Student: A largely helical surface that mixes oily side chains with acids and bases poses a chemical problem: a binder must cover the greasy parts without leaving charged groups short of partners. How does an antibody Fv manage that on kinesin light chain from Bdelloidea?

The target sequence, possibly a single domain, is: MGNYPKAFSYYGKALEIRQQSLPSNHPDLASSYNNIGFVHNDMGNYPEALSLHEKVLKIRQQSLPSNHRDLAQSYNNIGLVHENMGIYSKARTFYERAIQIAQQSLSSNHPKLQMLRNNLERVKNK

The starting Fv is: VH: QVQLVQSGAEVKKPGASVKVSCKASGYNFDDLDINWMRQAPGQGLEWMGWISSLYDKITYADKFQGRVTFTLDTSISTAYMELSRLRSDDTAVYYCARNFALTLPGGLSKWGQGTLVTVSS VL: DVVMTQSPLSLPVTLGQPASISCRSSQSVTKFKGVNLLHWYLQKPGQSPQLLIYLVSARYWGVPDRFSGSGSGTDFTLKISRVEAEDVGVYYCMQTAQRPLTFGQGTKLEIK

A model of the two together, with the target as the first chain:
């Protein structure tokens, strides 16, 4: 992705509409923050990416069971940002937490669980 | 629609302080990212600093360091700017504004209506 | 500080004609992976500024497509393809690459 102004236009407009009509812990607001967080991460703005993904995690922690797959997704996304920042010990910790959660609801052969394991392997000995 | 509504105009003497409020309305959102600017009569816009509950951070422009204080009351969605030891060249319209997508770098998408502060002897 | 210099400072335009405003920065406003942190605002008479264009070329919500932005590094341009009466006001560029955030001096657009 290389058209960051277009991505911000797309996701930012959606966020402003949702902020006017939805409560602050609504899942659609979490999705908006998640999408904007990925744009920041892709363009190298890691502090903003981290803040947004942590906000998503906080919303989901307040509204979802502790074994929900969307919680695992949020931990994984935070791990990805730390990996891009070169902070591999934190990336490892967040990937391990994502795997721990996902294992409670996904089969050992599930493609999502394998993706999480690949992420952990990438940073495990760094 | 999301609006930033500021407190009314103020007339102050040199040496006094002023506190301008900026209330976010139409929001269902707990975090505030508020920039403060001012515009002296016949002049352009000047950034005074920024306060963010998302980052738990306050930054003051060096020119105002020591004279300005930013605070937030997120329970009523309100930001405050207090400027002390006023002098005549502090006469300006003071604006609050919010970042697009709640973060830099997207620019300042929503502005308050402005608060005229007049400092006269 | 990054100094933002606009030209012209006064811009009388015949209704329906194009307009162009230049903004130059004393230092590069490019950050991250080539992102230029340069934005444009319009302040209509008696109003607060409103965002027109962010990140050089992205139009904010509700901004007509007759407004366009271009440039990179230190040299940026705002264009209006056909000026309408509602376009009257003062135009500012602003950079958010370095603190303090800084604005250009403003360009006053008027219908002659």
């Amino acid at each position: 992705m290389g058209n960051y102004p277009k991505a911000f236009s797309y996701y930012g407009k959606a966020l402003e509409i949702r902020q006017q009509s939805l409560p602050s812990n609504h899942p659609d607001l979490a999705s908006s923050y998640n999408n904007i967080g990925f744009v920041h991460n892709d363009m190298g703005n890691y502090p903003e990416a981290l803040s947004l993904h942590e906000k998503v995690l906080k919303i989901r922690q307040q509204s979802l069971p502790s074994n929900h797959r969307d919680l695992a997704q949020s931990y994984n996304n935070i791990g990805l940002v730390h990996e891009n920042m070169g902070i591999y010990s934190k990336a490892r910790t967040f990937y391990e937490r994502a795997i721990q959660i996902a294992q409670q609801s996904l089969s050992s052969n599930h493609p999502k669980l394998q993706m999480l394991r690949n992420n952990l392997e990438r940073v495990k000995n760094k | 629609q999301v609006q930033l509504v500021q407190s009314g105009a103020e007339v102050k003497k040199p040496g006094a302080s002023v506190k301008v409020s900026c209330k976010a309305s139409g929001y269902n959102f707990d975090d505030l990212d508020i920039n403060w600017m001012r515009q002296a009569p016949g002049q352009g816009l000047e950034w005074m600093g920024w306060i963010s509950s998302l980052y738990d951070k306050i930054t003051y422009a060096d020119k105002f360091q020591g004279r300005v204080t930013f605070t937030l009351d997120t329970s009523i969605s309100t930001a405050y700017m207090e400027l002390s030891r006023l002098r005549s060249d502090d006469t300006a319209v003071y604006y609050c504004a919010r970042n697009f997508a709640l973060t830099l770098p997207g620019g300042l998408s929503k502005w308050g209506q402005g608060t005229l502060v007049t400092v006269s002897s | 500080d990054v100094v933002m210099t606009q030209s012209p400072l006064s811009l009388p335009v015949t209704l329906g004609q194009p307009a162009s405003i230049s903004c130059r920065s004393s230092q590069s406003v490019t950050k991250f992976k080539g992102v230029n942190l340069l934005h444009w605002y319009l302040q209509k008479p008696g109003q607060s500024p409103q965002l027109l264009i962010y990140l050089v070329s992205a139009r904010y919500w509700g901004v007509p497509d007759r407004f366009s932005g271009s440039g990179s590094g230190t040299d940026f341009t705002l264009k209006i393809s056909r000026v309408e009466a509602e376009d009257v006001g003062v135009y500012y560029c602003m950079q958010t690459a370095q603190r303090p955030l800084t604005f250009g001096q403003g360009t006053k657009l008027e219908i002659k």

Tutor: We can compare swaps, each made on the template, meaning the best design so far. All structures and binding effects here are predicted by computation, not measured. H: and L: mark the binder's heavy and light chains, and residues without a prefix are the target's. Numbering runs sequentially along each chain, following no antibody scheme.

Student: The first round is H:T103S in CDR-H3, where the threonine only grazes His40 and Glu48. What does removing its methyl do?

Tutor: It scores about level with the template, which stays. H:Ser103 hydrogen bonds to His40, and L:Phe32 gains contact with Gly44, but these additions bring no clear predicted benefit.

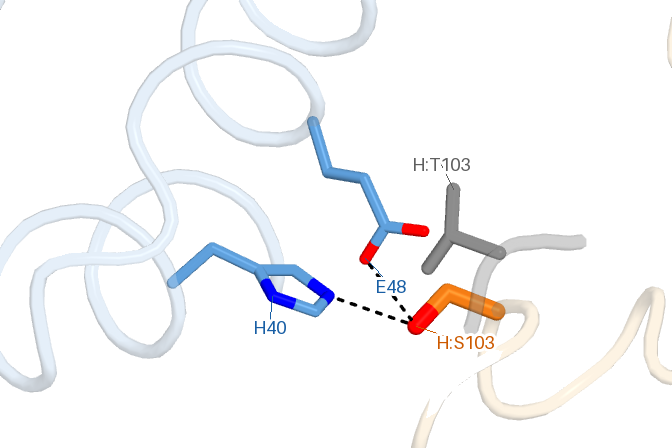
H:T103S beside His40 and Glu48, with the old side chain gray, the new one orange and target residues blue. Here and below, any dashes link polar atoms that lie close in one sampled model; the text counts only contacts that most of the models share.

Student: In the same loop, H:Ala101 lightly brushes Leu15 and Ile36. How does H:A101W fare?

Tutor: The swap is computed to be neutral and is not kept. The tryptophan lies against Gly12 and hydrogen bonds to its backbone. Perhaps the cost of accommodating such a large ring cancels those gains.

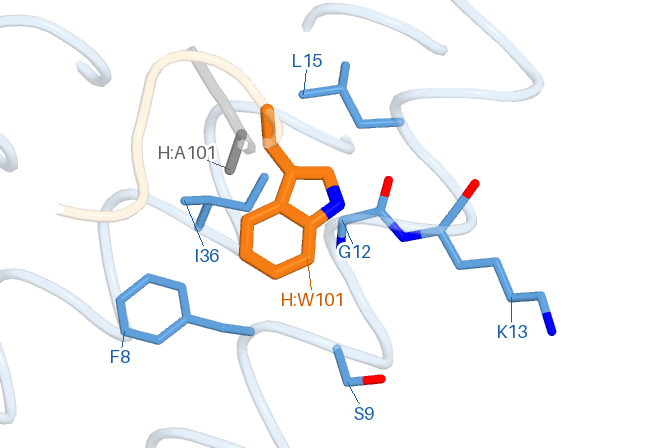
H:A101W with Gly12, Leu15, Ile36 and neighboring target residues.

Student: L:Leu55 in CDR-L2 rests on Pro5. What about L:L55K?

Tutor: That is expected to reduce affinity, so leucine stays. The variant has no reliable predicted pose from which to read contacts. One possibility is that a positive charge is unwelcome beside nonpolar Pro5 and positive Lys6.

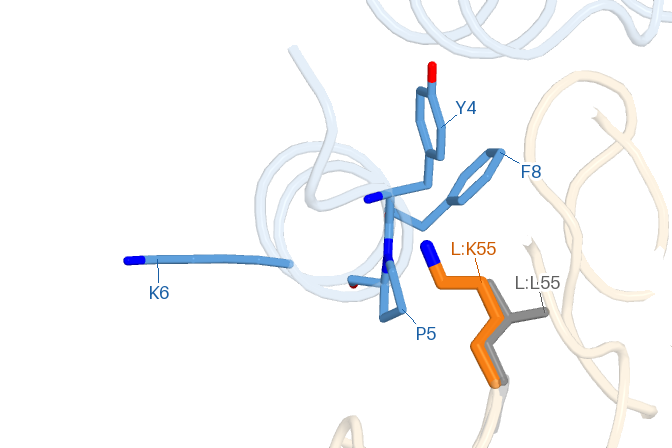
L:L55K laid onto the template's pose, near Tyr4, Pro5, Lys6 and Phe8.

Student: And if that leucine on Pro5 becomes glutamine, L:L55Q?

Tutor: Predicted binding is essentially unchanged, and the template stands. Glutamine keeps Pro5 and reaches Phe8, as do H:Ala101 and H:Pro105, while H:Asp30 trades its Ser24 hydrogen bond for a salt bridge with Lys55. The position seems to tolerate an uncharged polar group better than a positive one.

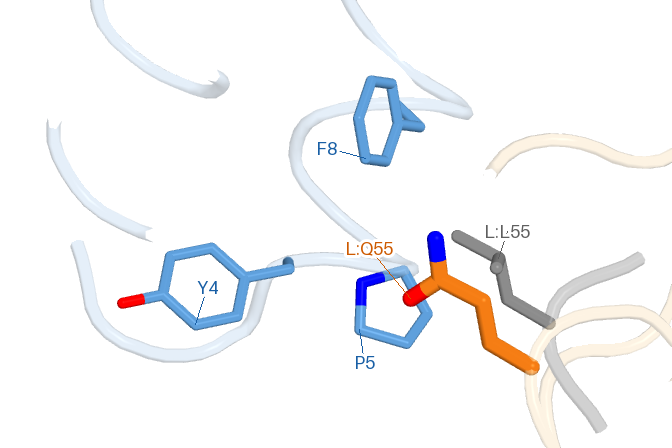
L:L55Q alongside Tyr4, Pro5 and Phe8.

Student: H:Pro105 in CDR-H3 makes only glancing contact with Phe8, His40, Met43 and Asn45. What happens with H:P105I?

Tutor: It scores far above the template and replaces it. Isoleucine packs against Phe8, His40 and Met43, and H:Thr103 gains a hydrogen bond to Glu48. The branched hydrocarbon probably covers a largely nonpolar patch that proline's compact ring hardly reaches. Freeing the backbone from that ring may also help the loop settle.

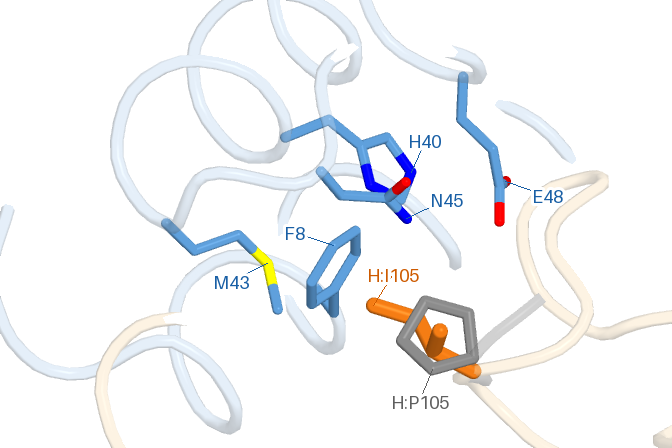
H:P105I among Phe8, His40, Met43, Asn45 and Glu48.

Student: H:Thr103 now leans on His40 and hydrogen bonds to both it and Glu48. How does H:T103S do in this setting?

Tutor: Here it is computed to be favorable, making the template H:P105I/H:T103S. Serine keeps the Glu48 bond and contacts Phe8 in place of His40. H:Ala101 also meets Phe8, H:Phe100 meets Lys13 and L:Lys33 meets Tyr4, although H:Leu102 leaves Leu15. The smaller residue may let the loop fit better around H:Ile105. A swap's predicted value can depend on its neighbors.

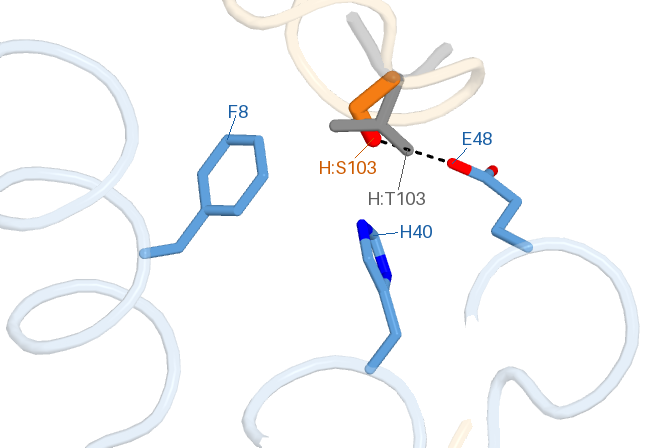
H:T103S with Phe8, His40 and Glu48.

Student: In CDR-L1, L:Phe32 covers Met43, Gly44 and Asn45. What is the prediction for L:F32M?

Tutor: Unfavorable, so phenylalanine remains. Methionine holds Met43 and Gly44 but misses Asn45. H:Tyr55 and H:Ser103 both lose their bonds to Glu48, though H:Arg98 gains a salt bridge with Glu16. A flat ring may brace this target turn better than a flexible chain does.

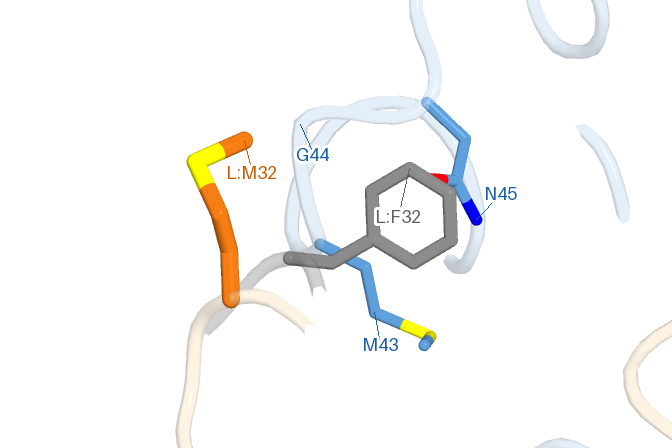
L:F32M beside Met43, Gly44 and Asn45.

Student: H:Phe100 in CDR-H3 sits against Phe8, Gly12, Lys13 and Glu16. What does adding a hydroxyl, H:F100Y, do?

Tutor: It is expected to reduce affinity sharply and is dropped. No dependable pose emerges, so the explanation is tentative. Gly12 has no side chain and lets a ring lie close to the helix, where an added hydroxyl might find neither room nor a partner.

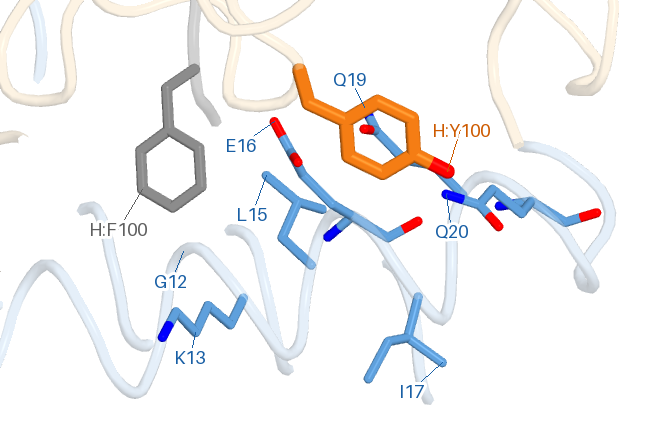
H:F100Y laid onto the template's pose, with Gly12, Lys13, Glu16 and their neighbors.

Student: L:Lys33 in CDR-L1 touches Tyr4, Asp42 and Met43. It hydrogen bonds to the backbone of Asp42, and its own backbone pairs with that of Met43. How about L:K33L?

Tutor: This scores far below the template, which keeps its lysine. The variant's placement is too uncertain to describe. Leucine could still pair through its backbone, so the likelier loss is lysine's long reach and its charged, hydrogen-donating tip near Asp42.

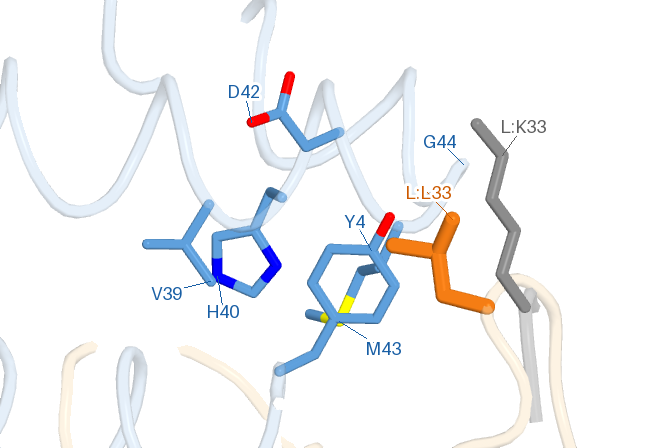
L:K33L laid onto the template's pose, near Tyr4, Asp42 and Met43.

Student: Back at H:Phe100, with its ring on Phe8, Gly12, Lys13 and Glu16, what does H:F100N give?

Tutor: It is computed to be strongly unfavorable and is set aside. Asparagine merely skims Glu16 and Gln19, the binder shifts, and H:Ala101 and H:Ser103 both come off Phe8. A short polar amide apparently cannot replace the ring's broad surface, which may also position the rest of the loop.

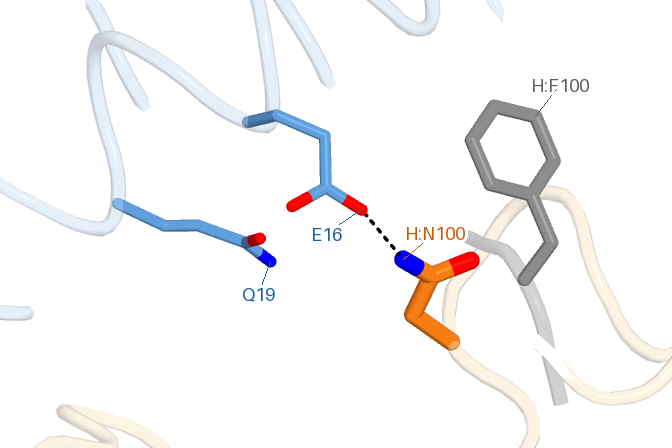
H:F100N near Glu16 and Gln19, with the old binder laid onto the new pose.

Student: H:Ala101 now touches Phe8, and its backbone hydrogen bonds to Glu16. What follows from H:A101F?

Tutor: The variant scores below the template, so alanine stays. The new ring contacts Phe8 and Gly12, but the backbone bond goes, H:Phe100 loses Phe8 and Lys13, and H:Tyr55 loses its Glu48 bond. It may compete with its neighbor for space. Tryptophan was neutral on the earlier template, so bulk here brings no predicted gain in either setting.

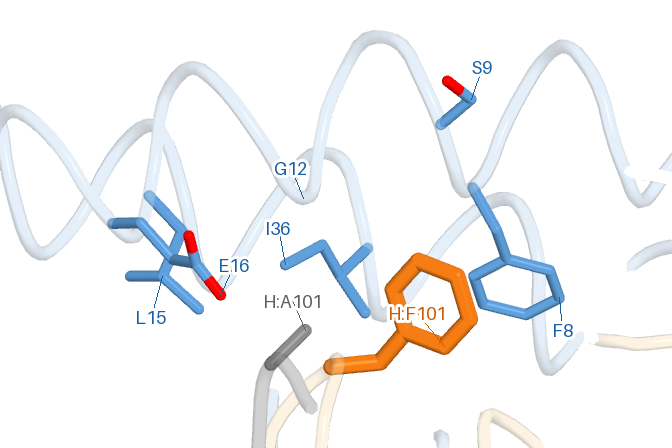
H:A101F with Phe8, Gly12, Leu15 and Glu16.

Student: L:Val35 in CDR-L1 leans on Tyr4. What does the round with L:V35E show?

Tutor: Glutamate is expected to reduce affinity and is not adopted. It still touches Tyr4, but L:Lys33 loses its packing on Tyr4 and Asp42, while heavy chain contacts show both gains and losses. A carboxylate may suit this nonpolar spot poorly, or disturb the nearby lysine.

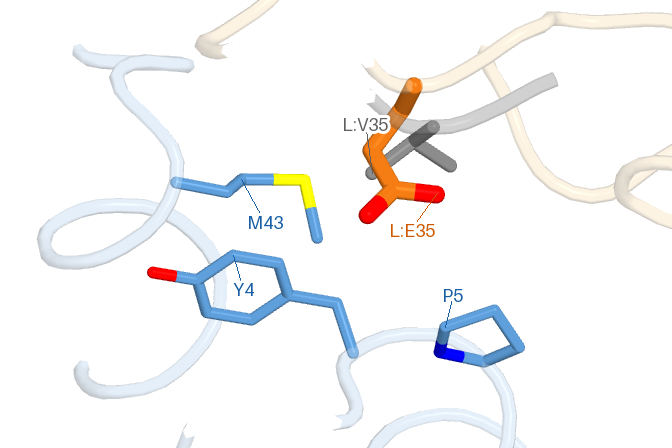
L:V35E beside Tyr4, Pro5 and Met43.

Student: Suppose the same valine on Tyr4 becomes aromatic, with L:V35F?

Tutor: That scores far below the template, and valine is retained. The prediction settles on no trustworthy pose, so contacts cannot explain it. Taken with the glutamate result, it suggests a space suited to something both small and nonpolar.

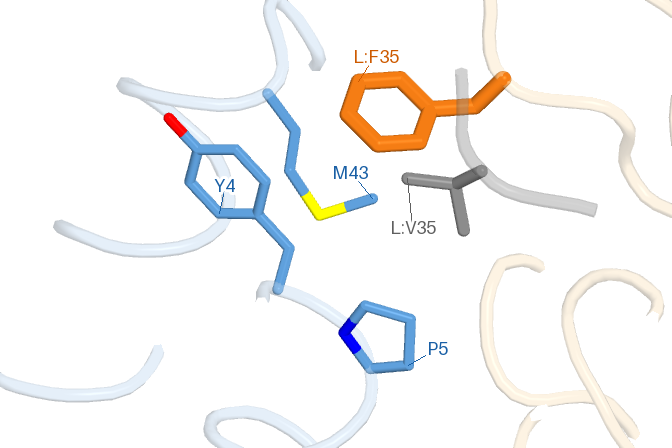
L:V35F laid onto the template's pose, near Tyr4, Pro5 and Met43.

Student: H:Ser109 in CDR-H3 hydrogen bonds to Glu16. How does H:S109K compare?

Tutor: It is computed to be very unfavorable, so serine stays. Lysine hardly contacts Glu16 and forms no salt bridge. L:Arg59 also loses its backbone bond to Lys13, and L:Trp61 leaves Ile17. Opposite charges need suitable geometry, and lysine is probably too long where serine already reaches.

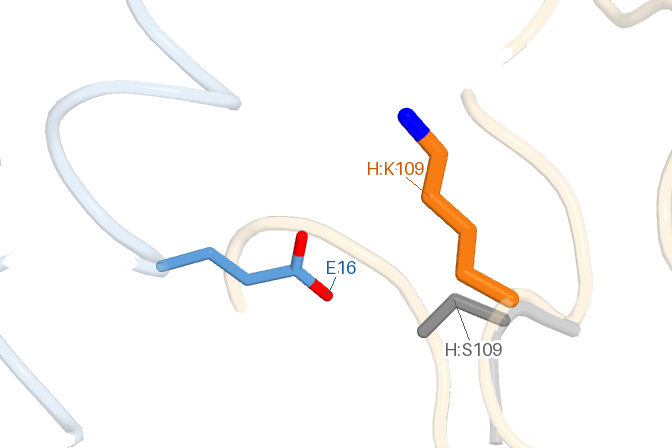
H:S109K and the target's Glu16.

Student: What if H:Phe100, still against Phe8, Gly12, Lys13 and Glu16, takes the swap H:F100M?

Tutor: Methionine scores below the template and is not kept. It holds only Phe8, and the backbone bond between H:Asn28 and Gln19 disappears. The predicted penalty is smaller than for tyrosine or asparagine, suggesting that nonpolar character supplies part of what is needed and phenylalanine's shape the rest.

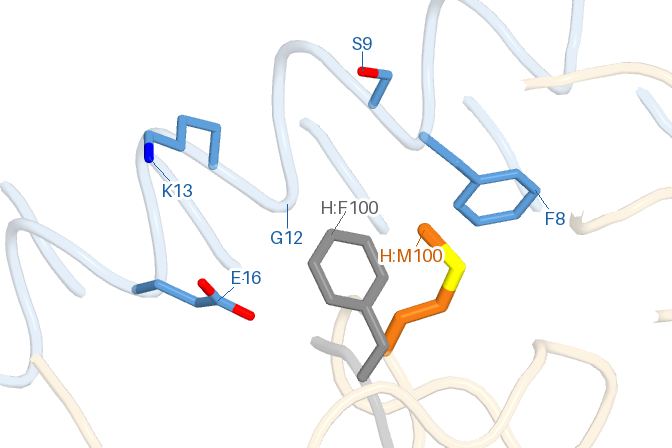
H:F100M among Phe8, Ser9, Gly12, Lys13 and Glu16.

Student: L:Ala58 in CDR-L2 just brushes Ser9 in this template. What about L:A58E?

Tutor: It is expected to enhance affinity and joins the template. Glutamate lies along Pro5, Lys6 and Ser9 and forms a salt bridge with Lys6, while H:Ser103 gains a hydrogen bond to His40. The longer side chain probably helps by adding contact and bringing its charge within reach of a partner.

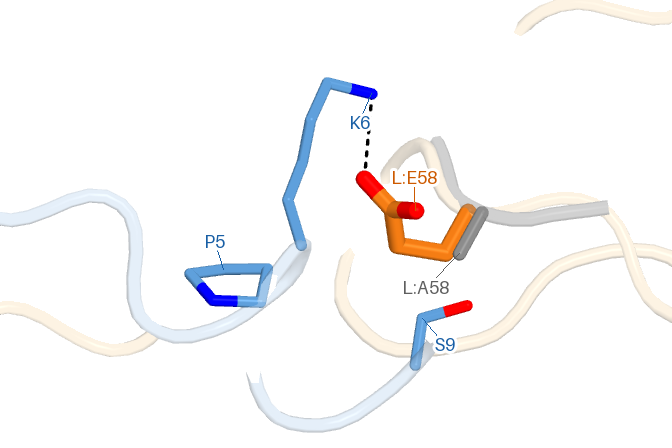
L:A58E beside Pro5, Lys6 and Ser9.

Student: Which design comes out best overall?

Tutor: The one carrying H:P105I/H:T103S/L:A58E. It scores far above the start, and its interface is predicted with confidence.

Its sequence is: VH: QVQLVQSGAEVKKPGASVKVSCKASGYNFDDLDINWMRQAPGQGLEWMGWISSLYDKITYADKFQGRVTFTLDTSISTAYMELSRLRSDDTAVYYCARNFALSLIGGLSKWGQGTLVTVSS VL: DVVMTQSPLSLPVTLGQPASISCRSSQSVTKFKGVNLLHWYLQKPGQSPQLLIYLVSERYWGVPDRFSGSGSGTDFTLKISRVEAEDVGVYYCMQTAQRPLTFGQGTKLEIK

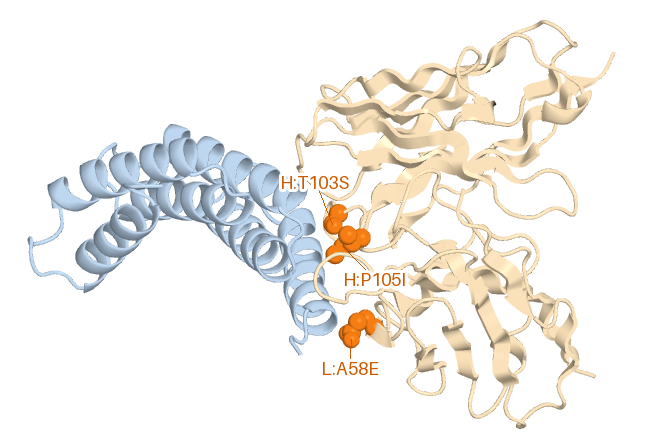
The whole final complex, with the target pale blue, the binder pale orange and side chains that differ from the start as orange spheres.

Student: So what does this target want from a binder?

Tutor: The predictions favor a closely fitted nonpolar center around Phe8, with phenylalanine at H:100 over Gly12 and isoleucine at H:105 against His40 and Met43. Small neighbors suit that pair: alanine at H:101 and serine at H:103, which bonds to His40 and Glu48. Around Tyr4 and Met43, they favor a ring at L:32, lysine at L:33 and compact valine at L:35.

The target's charges are best met by partners of suitable length, with glutamate at L:58 for Lys6 and serine at H:109 for Glu16. H:Asp30 and H:Asp31 also pair with Lys55 in the model, though no swap tests them.

The predictions argue against polar groups at H:100, leucine at L:33, bulk or negative charge at L:35, and lysine at L:55 or H:109. They favor added size where it reaches uncovered surface or a complementary charge while leaving neighboring contacts intact.